The target is a RiboL-PSP-HEPN domain-containing protein from Marinococcus.

Target sequence: MNIDYHLNRAKKMADNYQKLYIIEKYMKESLVNNELESNLYFHEYIPLLNENYFDKSVKMDLYKLIKVRNKICHMEVLDIEEESLLKKCYRDIIKNNINLHSK

Starting minibinder: SRLQAILDKLEKQSDVILAKVAAALKAGNMTKAEKKSLIMASENQADKLYDLLKAVMKSKTLSKAEKKSQIATIQATTDKLEAATTKLLQS

Predicted starting complex, target first:
Amino acid sequence: MNIDYHLNRAKKMADNYQKLYIIEKYMKESLVNNELESNLYFHEYIPLLNENYFDKSVKMDLYKLIKVRNKICHMEVLDIEEESLLKKCYRDIIKNNINLHSK
Amino acid sequence: SRLQAILDKLEKQSDVILAKVAAALKAGNMTKAEKKSLIMASENQADKLYDLLKAVMKSKTLSKAEKKSQIATIQATTDKLEAATTKLLQS
């Protein structure tokens, strides 16, 4: 068994999970003050997101992320489009967070 | 090709952004406003590369070799911009 190969793959998987974790945490925290249930599945949070903060195009990308989330949770390798979508959603969260704190 | 020309332009713009980020991190005296401005520049540039990536993957005129080369360049440049954002967030 080539341990270096598995370490490099594990690092990529950890990077994907980190982005997913941050996306999910940000979504959940955006709802905390709206008296909503905290025991929702990922796909159940998306329709509840305030469109003033999560515009329609971002929400559509988050809906597409559902399948990517399932692959990450099962330790499956992402293809280029899936990885790029994850990174796009992560950038949207960062930009949203920065814009909110600059106001 | 048209896509290669766009990629060359985006790479030059990315190099400018990355140089500004590296200089600011080395200097160690960024204001909060300067840090946010550099993060937004890096993120917006990565978004432009994402749009180009989609166009390259859907292109009917690029050869397989051209697609492979352009995709690799886009990914490498996007990874650099992501690393810049991470360093800025941690600074």

All structures and outcomes here are computed predictions about the binding interface, not measurements.

Does the binder edit M57Y improve predicted binding, or is it a liability? Result: It is a predicted liability. Met57, on the binder's second helix, rests against target Ile80 and Glu81. Tyrosine touches the same residues, so the contacts do not explain the decline. The starting design remains the current lead.

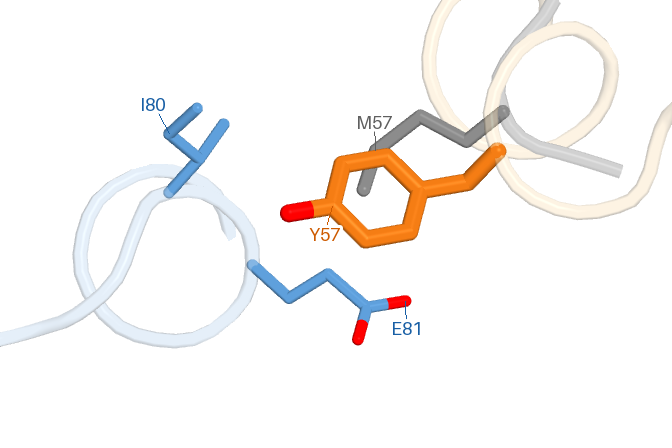
M57Y beside target Ile80 and Glu81, with the old side chain gray, the new one orange and target residues blue. In every panel, a dashed line is a polar contact in that particular model; the description keeps to bonds found in a majority of the models.

How would modelled binding shift with E43D and A46D? Result: It would likely weaken greatly, and no reliable pose emerges. On the second helix, Glu43 lies against target Arg91, Ile94 and Lys95, and Ala46 against Arg91. Short, charged aspartates may suit this packing poorly, though neither edit can be blamed alone.

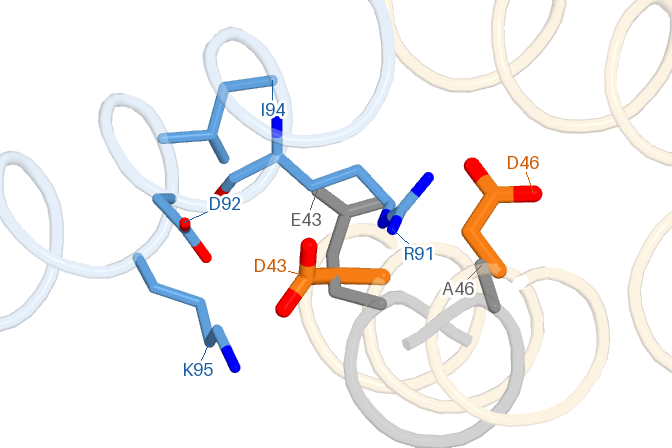
E43D and A46D with target Arg91, Asp92, Ile94 and Lys95.

Can L53Y with T78D be regarded as beneficial? Result: Yes, the pair is predicted to help. Tyr53 meets target Ile80, as leucine did. On the third helix, Thr78 only grazes target Arg91, whereas Asp78 forms salt bridges with Lys87 and Arg91. That charge pairing plausibly drives the gain, although it is not isolated. Binder Met57 loses its contacts, and Asp47 leaves target Lys88. Both edits enter the current lead.

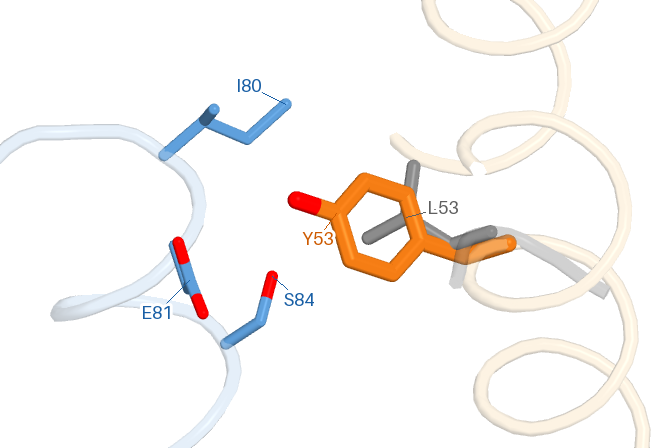
L53Y with target Ile80, Glu81 and Ser84.

Is complex formation favored or disfavored by N44G, Y50L and Y53W? Result: Strongly disfavored in the prediction, with no dependable pose. In the current lead, Asn44 hydrogen-bonds to target Lys95, Tyr50 lies on Ser84 and Lys88, and Tyr53 touches Ile80. Glycine removes a bonding side chain and may loosen the helix, but the other edits could also be responsible.

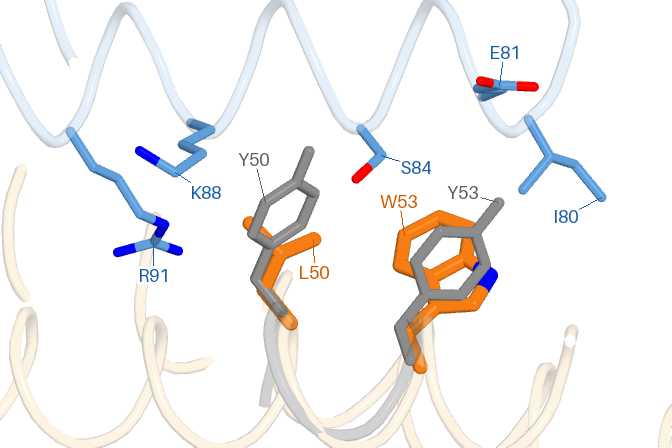
Y50L and Y53W with target Ile80, Glu81, Ser84, Lys88 and Arg91.

Could D47F boost predicted binding? Result: No, it likely reduces binding sharply. Asp47, on the second helix, forms salt bridges with target Arg91 and Lys95, despite sitting near the like-charged Asp92. Phenylalanine presses against these residues and Lys88 but cannot pair with a charge. New contacts elsewhere, including a salt bridge from binder Glu43 to target Arg91, do not compensate.

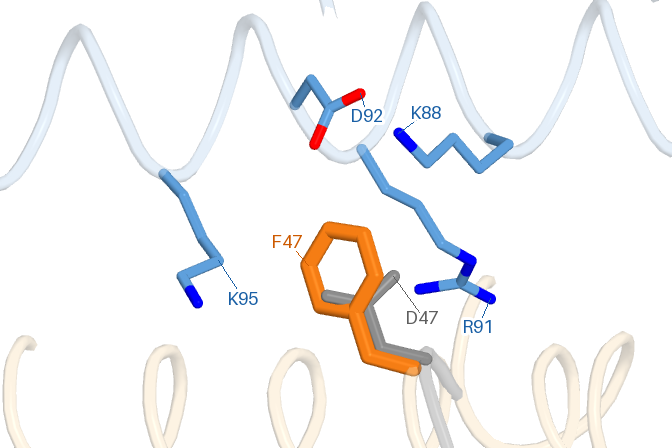
D47F with target Lys88, Arg91, Asp92 and Lys95.

Does Y50R improve predicted binding, or is it a liability? Result: It is a severe predicted liability, leaving the pose uncertain. Tyr50 covers target Ser84 and Lys88. Arginine would bring positive charge close to Lys88 and Arg91, so repulsion is a reasonable inference.

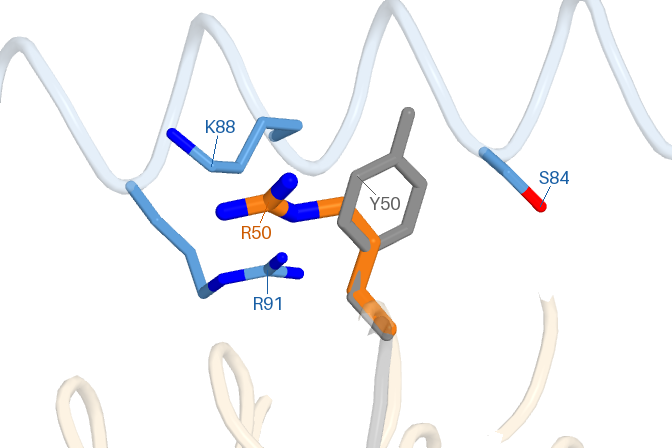
Y50R laid onto the earlier design's pose, with target Ser84, Lys88 and Arg91.

How would modelled binding shift with E43I? Result: It would probably strengthen. Glu43 touches target Arg91, Ile94 and Lys95 without forming a salt bridge. Isoleucine gives up Lys95 but keeps the others, and its hydrocarbon likely suits Ile94 and the nonpolar stem of Arg91 better. Binder Asp47 also regains target Lys88. E43I joins the current lead.

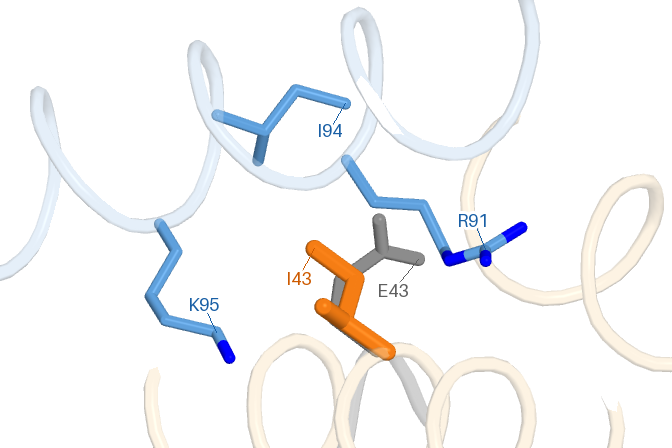
E43I with target Arg91, Ile94 and Lys95.

Can I43Q with A46Q be regarded as beneficial? Result: No, the pair is predicted to be detrimental. Gln43 keeps isoleucine's partners and adds target Lys95, while Gln46 meets Arg91 as alanine did. However, binder Asp78 loses its salt bridge to Arg91. A more polar residue at 43 or crowding at 46 could be the cause.

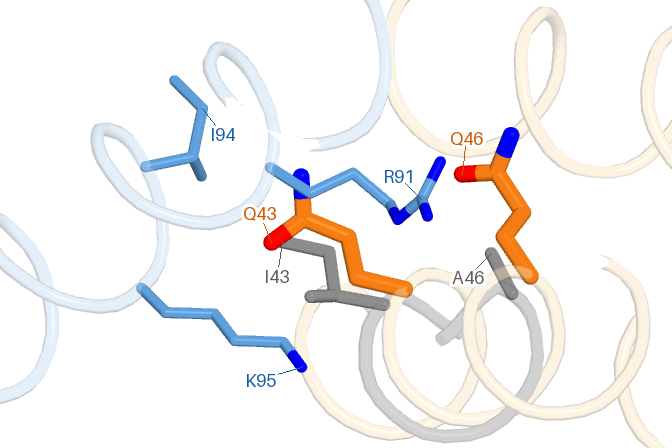
I43Q and A46Q with target Arg91, Ile94 and Lys95.

Is complex formation favored or disfavored by D79S and L89M? Result: Neither; predicted formation is about the same. On the third helix, Ser79 gives up aspartate's salt bridge to target Lys87, while Met89 settles onto Ile94, which leucine only brushes. The effects may cancel, or both may be small. Neither edit is kept.

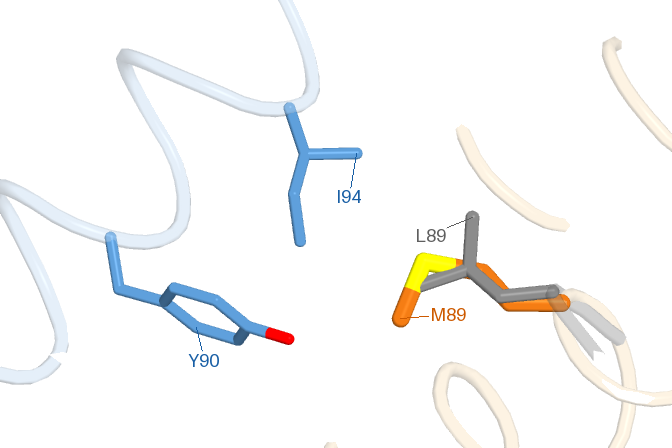
L89M with target Tyr90 and Ile94.

Could M57Y, D79N and Q90N boost predicted binding? Result: No, binding likely stays level. Met57 has no lasting contact in the current lead, and Tyr57 only skims target Glu81. Asn79 replaces the salt bridge to target Lys87 with a hydrogen bond, again suggesting that this charge is dispensable. Binder position 90 makes no stable contact before or after. The current lead stands.

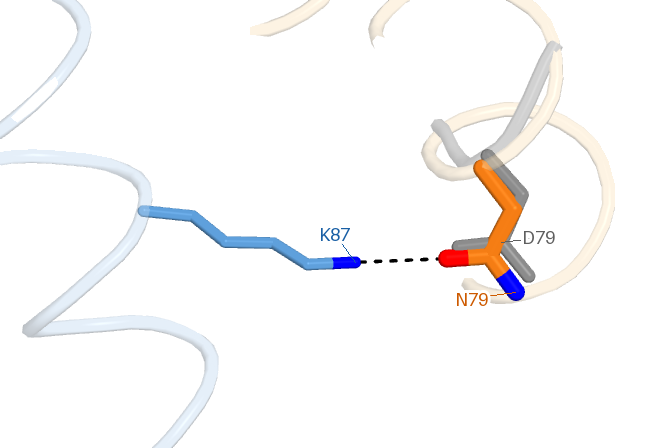
D79N with target Lys87.

Do I43K and I71L improve predicted binding, or are they a liability? Result: They are a major predicted liability, and no trustworthy pose appears. Lysine would replace isoleucine's nonpolar contact with a positive charge near target Arg91 and Lys95. That seems the likelier culprit, since Ile71, on the third helix, hardly reaches target Ile80, but the edits are not separated.

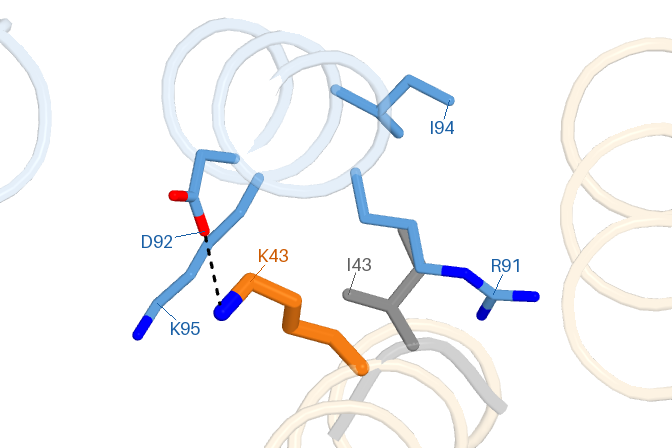
I43K with target Arg91, Asp92, Ile94 and Lys95.

How would modelled binding shift with Y50D and Y53L? Result: It would probably not shift. Asp50 trades tyrosine's packing on target Ser84 and Lys88 for a hydrogen bond to Ser84. Leu53 still meets target Ile80, and binder Met57 returns to Ile80 and Glu81, while binder Gln75 leaves Ile80. Position 50 can evidently do without a ring in this combination, perhaps because an acid suits the positive surroundings. The pair is not adopted.

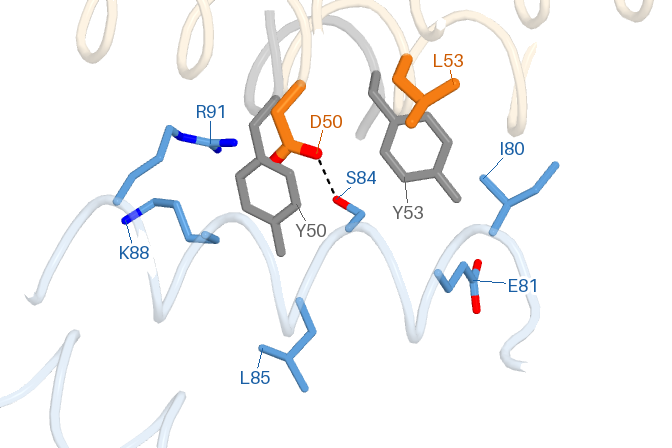
Y50D and Y53L with target Ile80, Glu81, Ser84, Leu85, Lys88 and Arg91.

Can M40F, Y50H and Q75M be regarded as beneficial? Result: No, they are predicted to be detrimental. Phe40, on the second helix, adds target Asn99 to methionine's partners, Lys95 and Ile98. Met75 touches target Ile80 as glutamine did. His50 keeps target Ser84 but loses Lys88, which may contribute, though no edit is isolated.

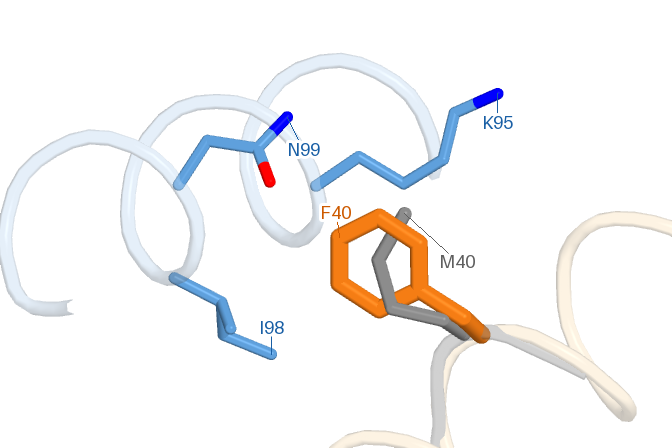
M40F with target Lys95, Ile98 and Asn99.

Is complex formation favored or disfavored by A46L, D79S and E82K? Result: Heavily disfavored in the prediction, with no settled pose. Glu82, on the third helix, forms a salt bridge with target Lys19, and lysine would turn that attraction into repulsion. Leu46 may also crowd target Arg91. D79S removes a salt bridge to target Lys87, but it was tolerated alongside L89M and is less suspect.

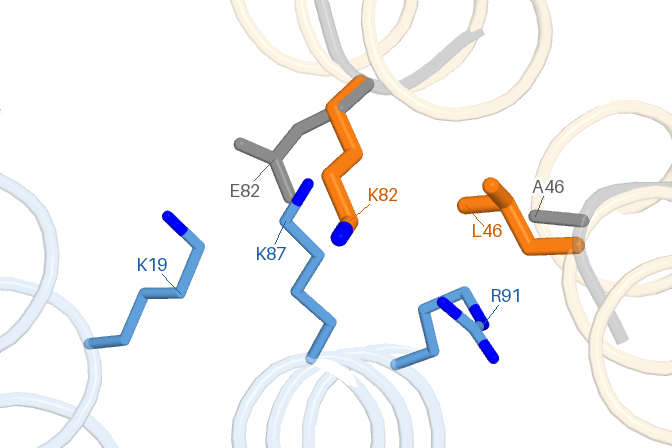
E82K and A46L laid onto the earlier design's pose, with target Lys19, Lys87 and Arg91.

Could K32A, Y53L and M57Y boost predicted binding? Result: Yes, they likely boost it. Position 32, on the second helix, has no lasting target contact as lysine or alanine. Leu53 only grazes target Ile80 and Ser84, but Tyr57 rests on Glu81, and binder Ile71 closes onto Ile80. M57Y hurt the starting design, so its value may depend on context, and no single edit can take the credit. All three enter the current lead.

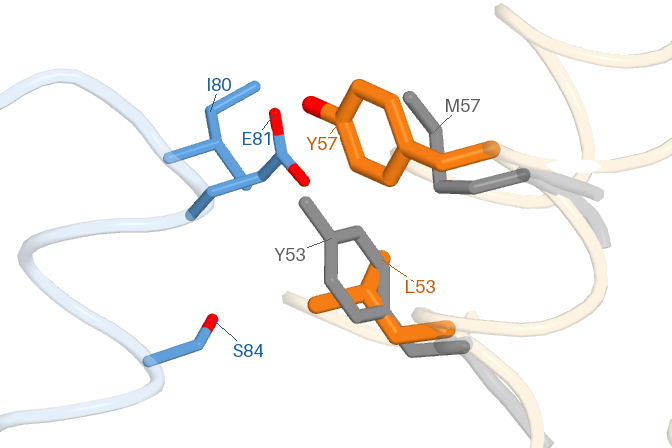
Y53L and M57Y with target Ile80, Glu81 and Ser84.

Do N44D, Y50F and D78E improve predicted binding, or are they a liability? Result: They are a predicted liability. Asp44 gains a salt bridge to target Lys95, which Asn44 by now scarcely touches. However, Phe50 loses tyrosine's contact with target Leu85, and binder Met40 leaves Ile98. The longer Glu78 also loses aspartate's salt bridges to target Lys87 and Arg91, suggesting that reach matters as well as charge.

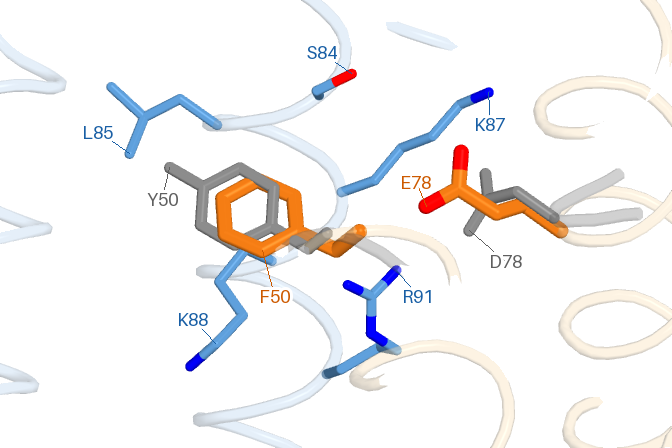
Y50F and D78E with target Ser84, Leu85, Lys87, Lys88 and Arg91.

How would modelled binding shift with D47W? Result: It would likely weaken greatly. Tryptophan lies against target Arg91, Asp92 and Lys95 but forfeits aspartate's salt bridges to Arg91 and Lys95. As with phenylalanine, an aromatic ring appears to be a poor substitute for charge pairing here.

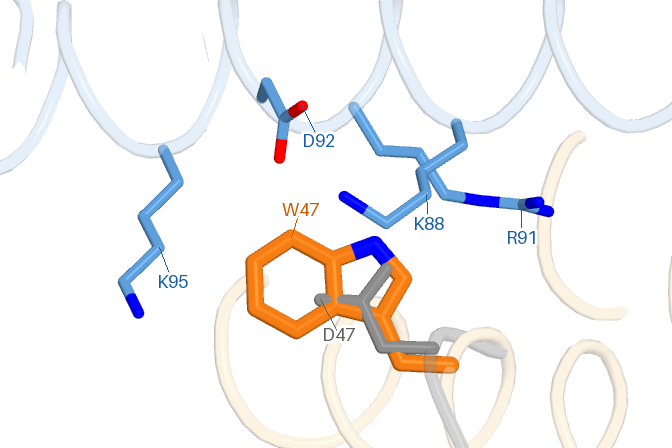
D47W with target Lys88, Arg91, Asp92 and Lys95.

The best design overall carries K32A, E43I, M57Y and T78D, with position 53 back to leucine. It is predicted to bind far better than the start, and its modelled interface is confident.

Final sequence: SRLQAILDKLEKQSDVILAKVAAALKAGNMTAAEKKSLIMASINQADKLYDLLKAVYKSKTLSKAEKKSQIATIQATDDKLEAATTKLLQS

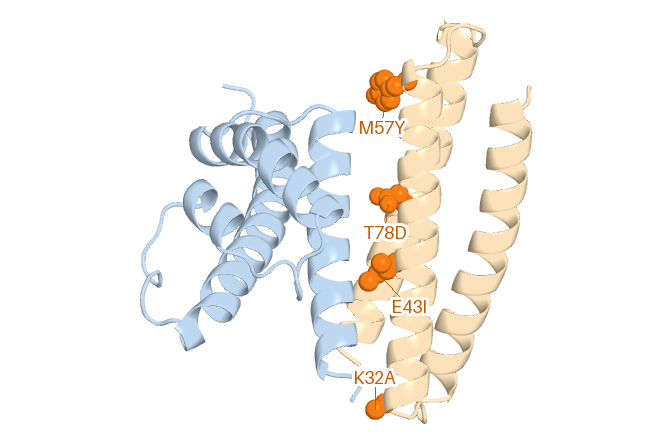
The whole final complex, with the target pale blue, the binder pale orange and side chains that differ from the start as orange spheres.

The predictions favor a binder that lays its second and third helices along the target helix running from Ile80 to His101, with acids facing the positive charges. Binder Asp47, paired with target Arg91 and Lys95, has the clearest support. Asp78 pairs with target Lys87 and Arg91, and Glu82 with Lys19, though these positions change only in combinations. The charge on binder Asp79 appears optional.

Nonpolar packing complements these pairs. The predictions favor binder Ile43 against target Arg91 and Ile94, beside a small Ala46. Binder Lys36, Ile39 and Met40 cover target Ile98, and Ile71 and Gln75 meet Ile80. Binder Tyr50 spans target Ser84, Leu85 and Lys88, although aspartate can serve alongside Leu53, while the benefit of Tyr57 against target Glu81 depends on context.

The predictions argue most directly against aromatic rings at binder position 47 and arginine at 50. With less certainty, they also disfavor lysine at 43 or 82, polar replacements for Ile43, larger residues at 46 and a longer acid at 78.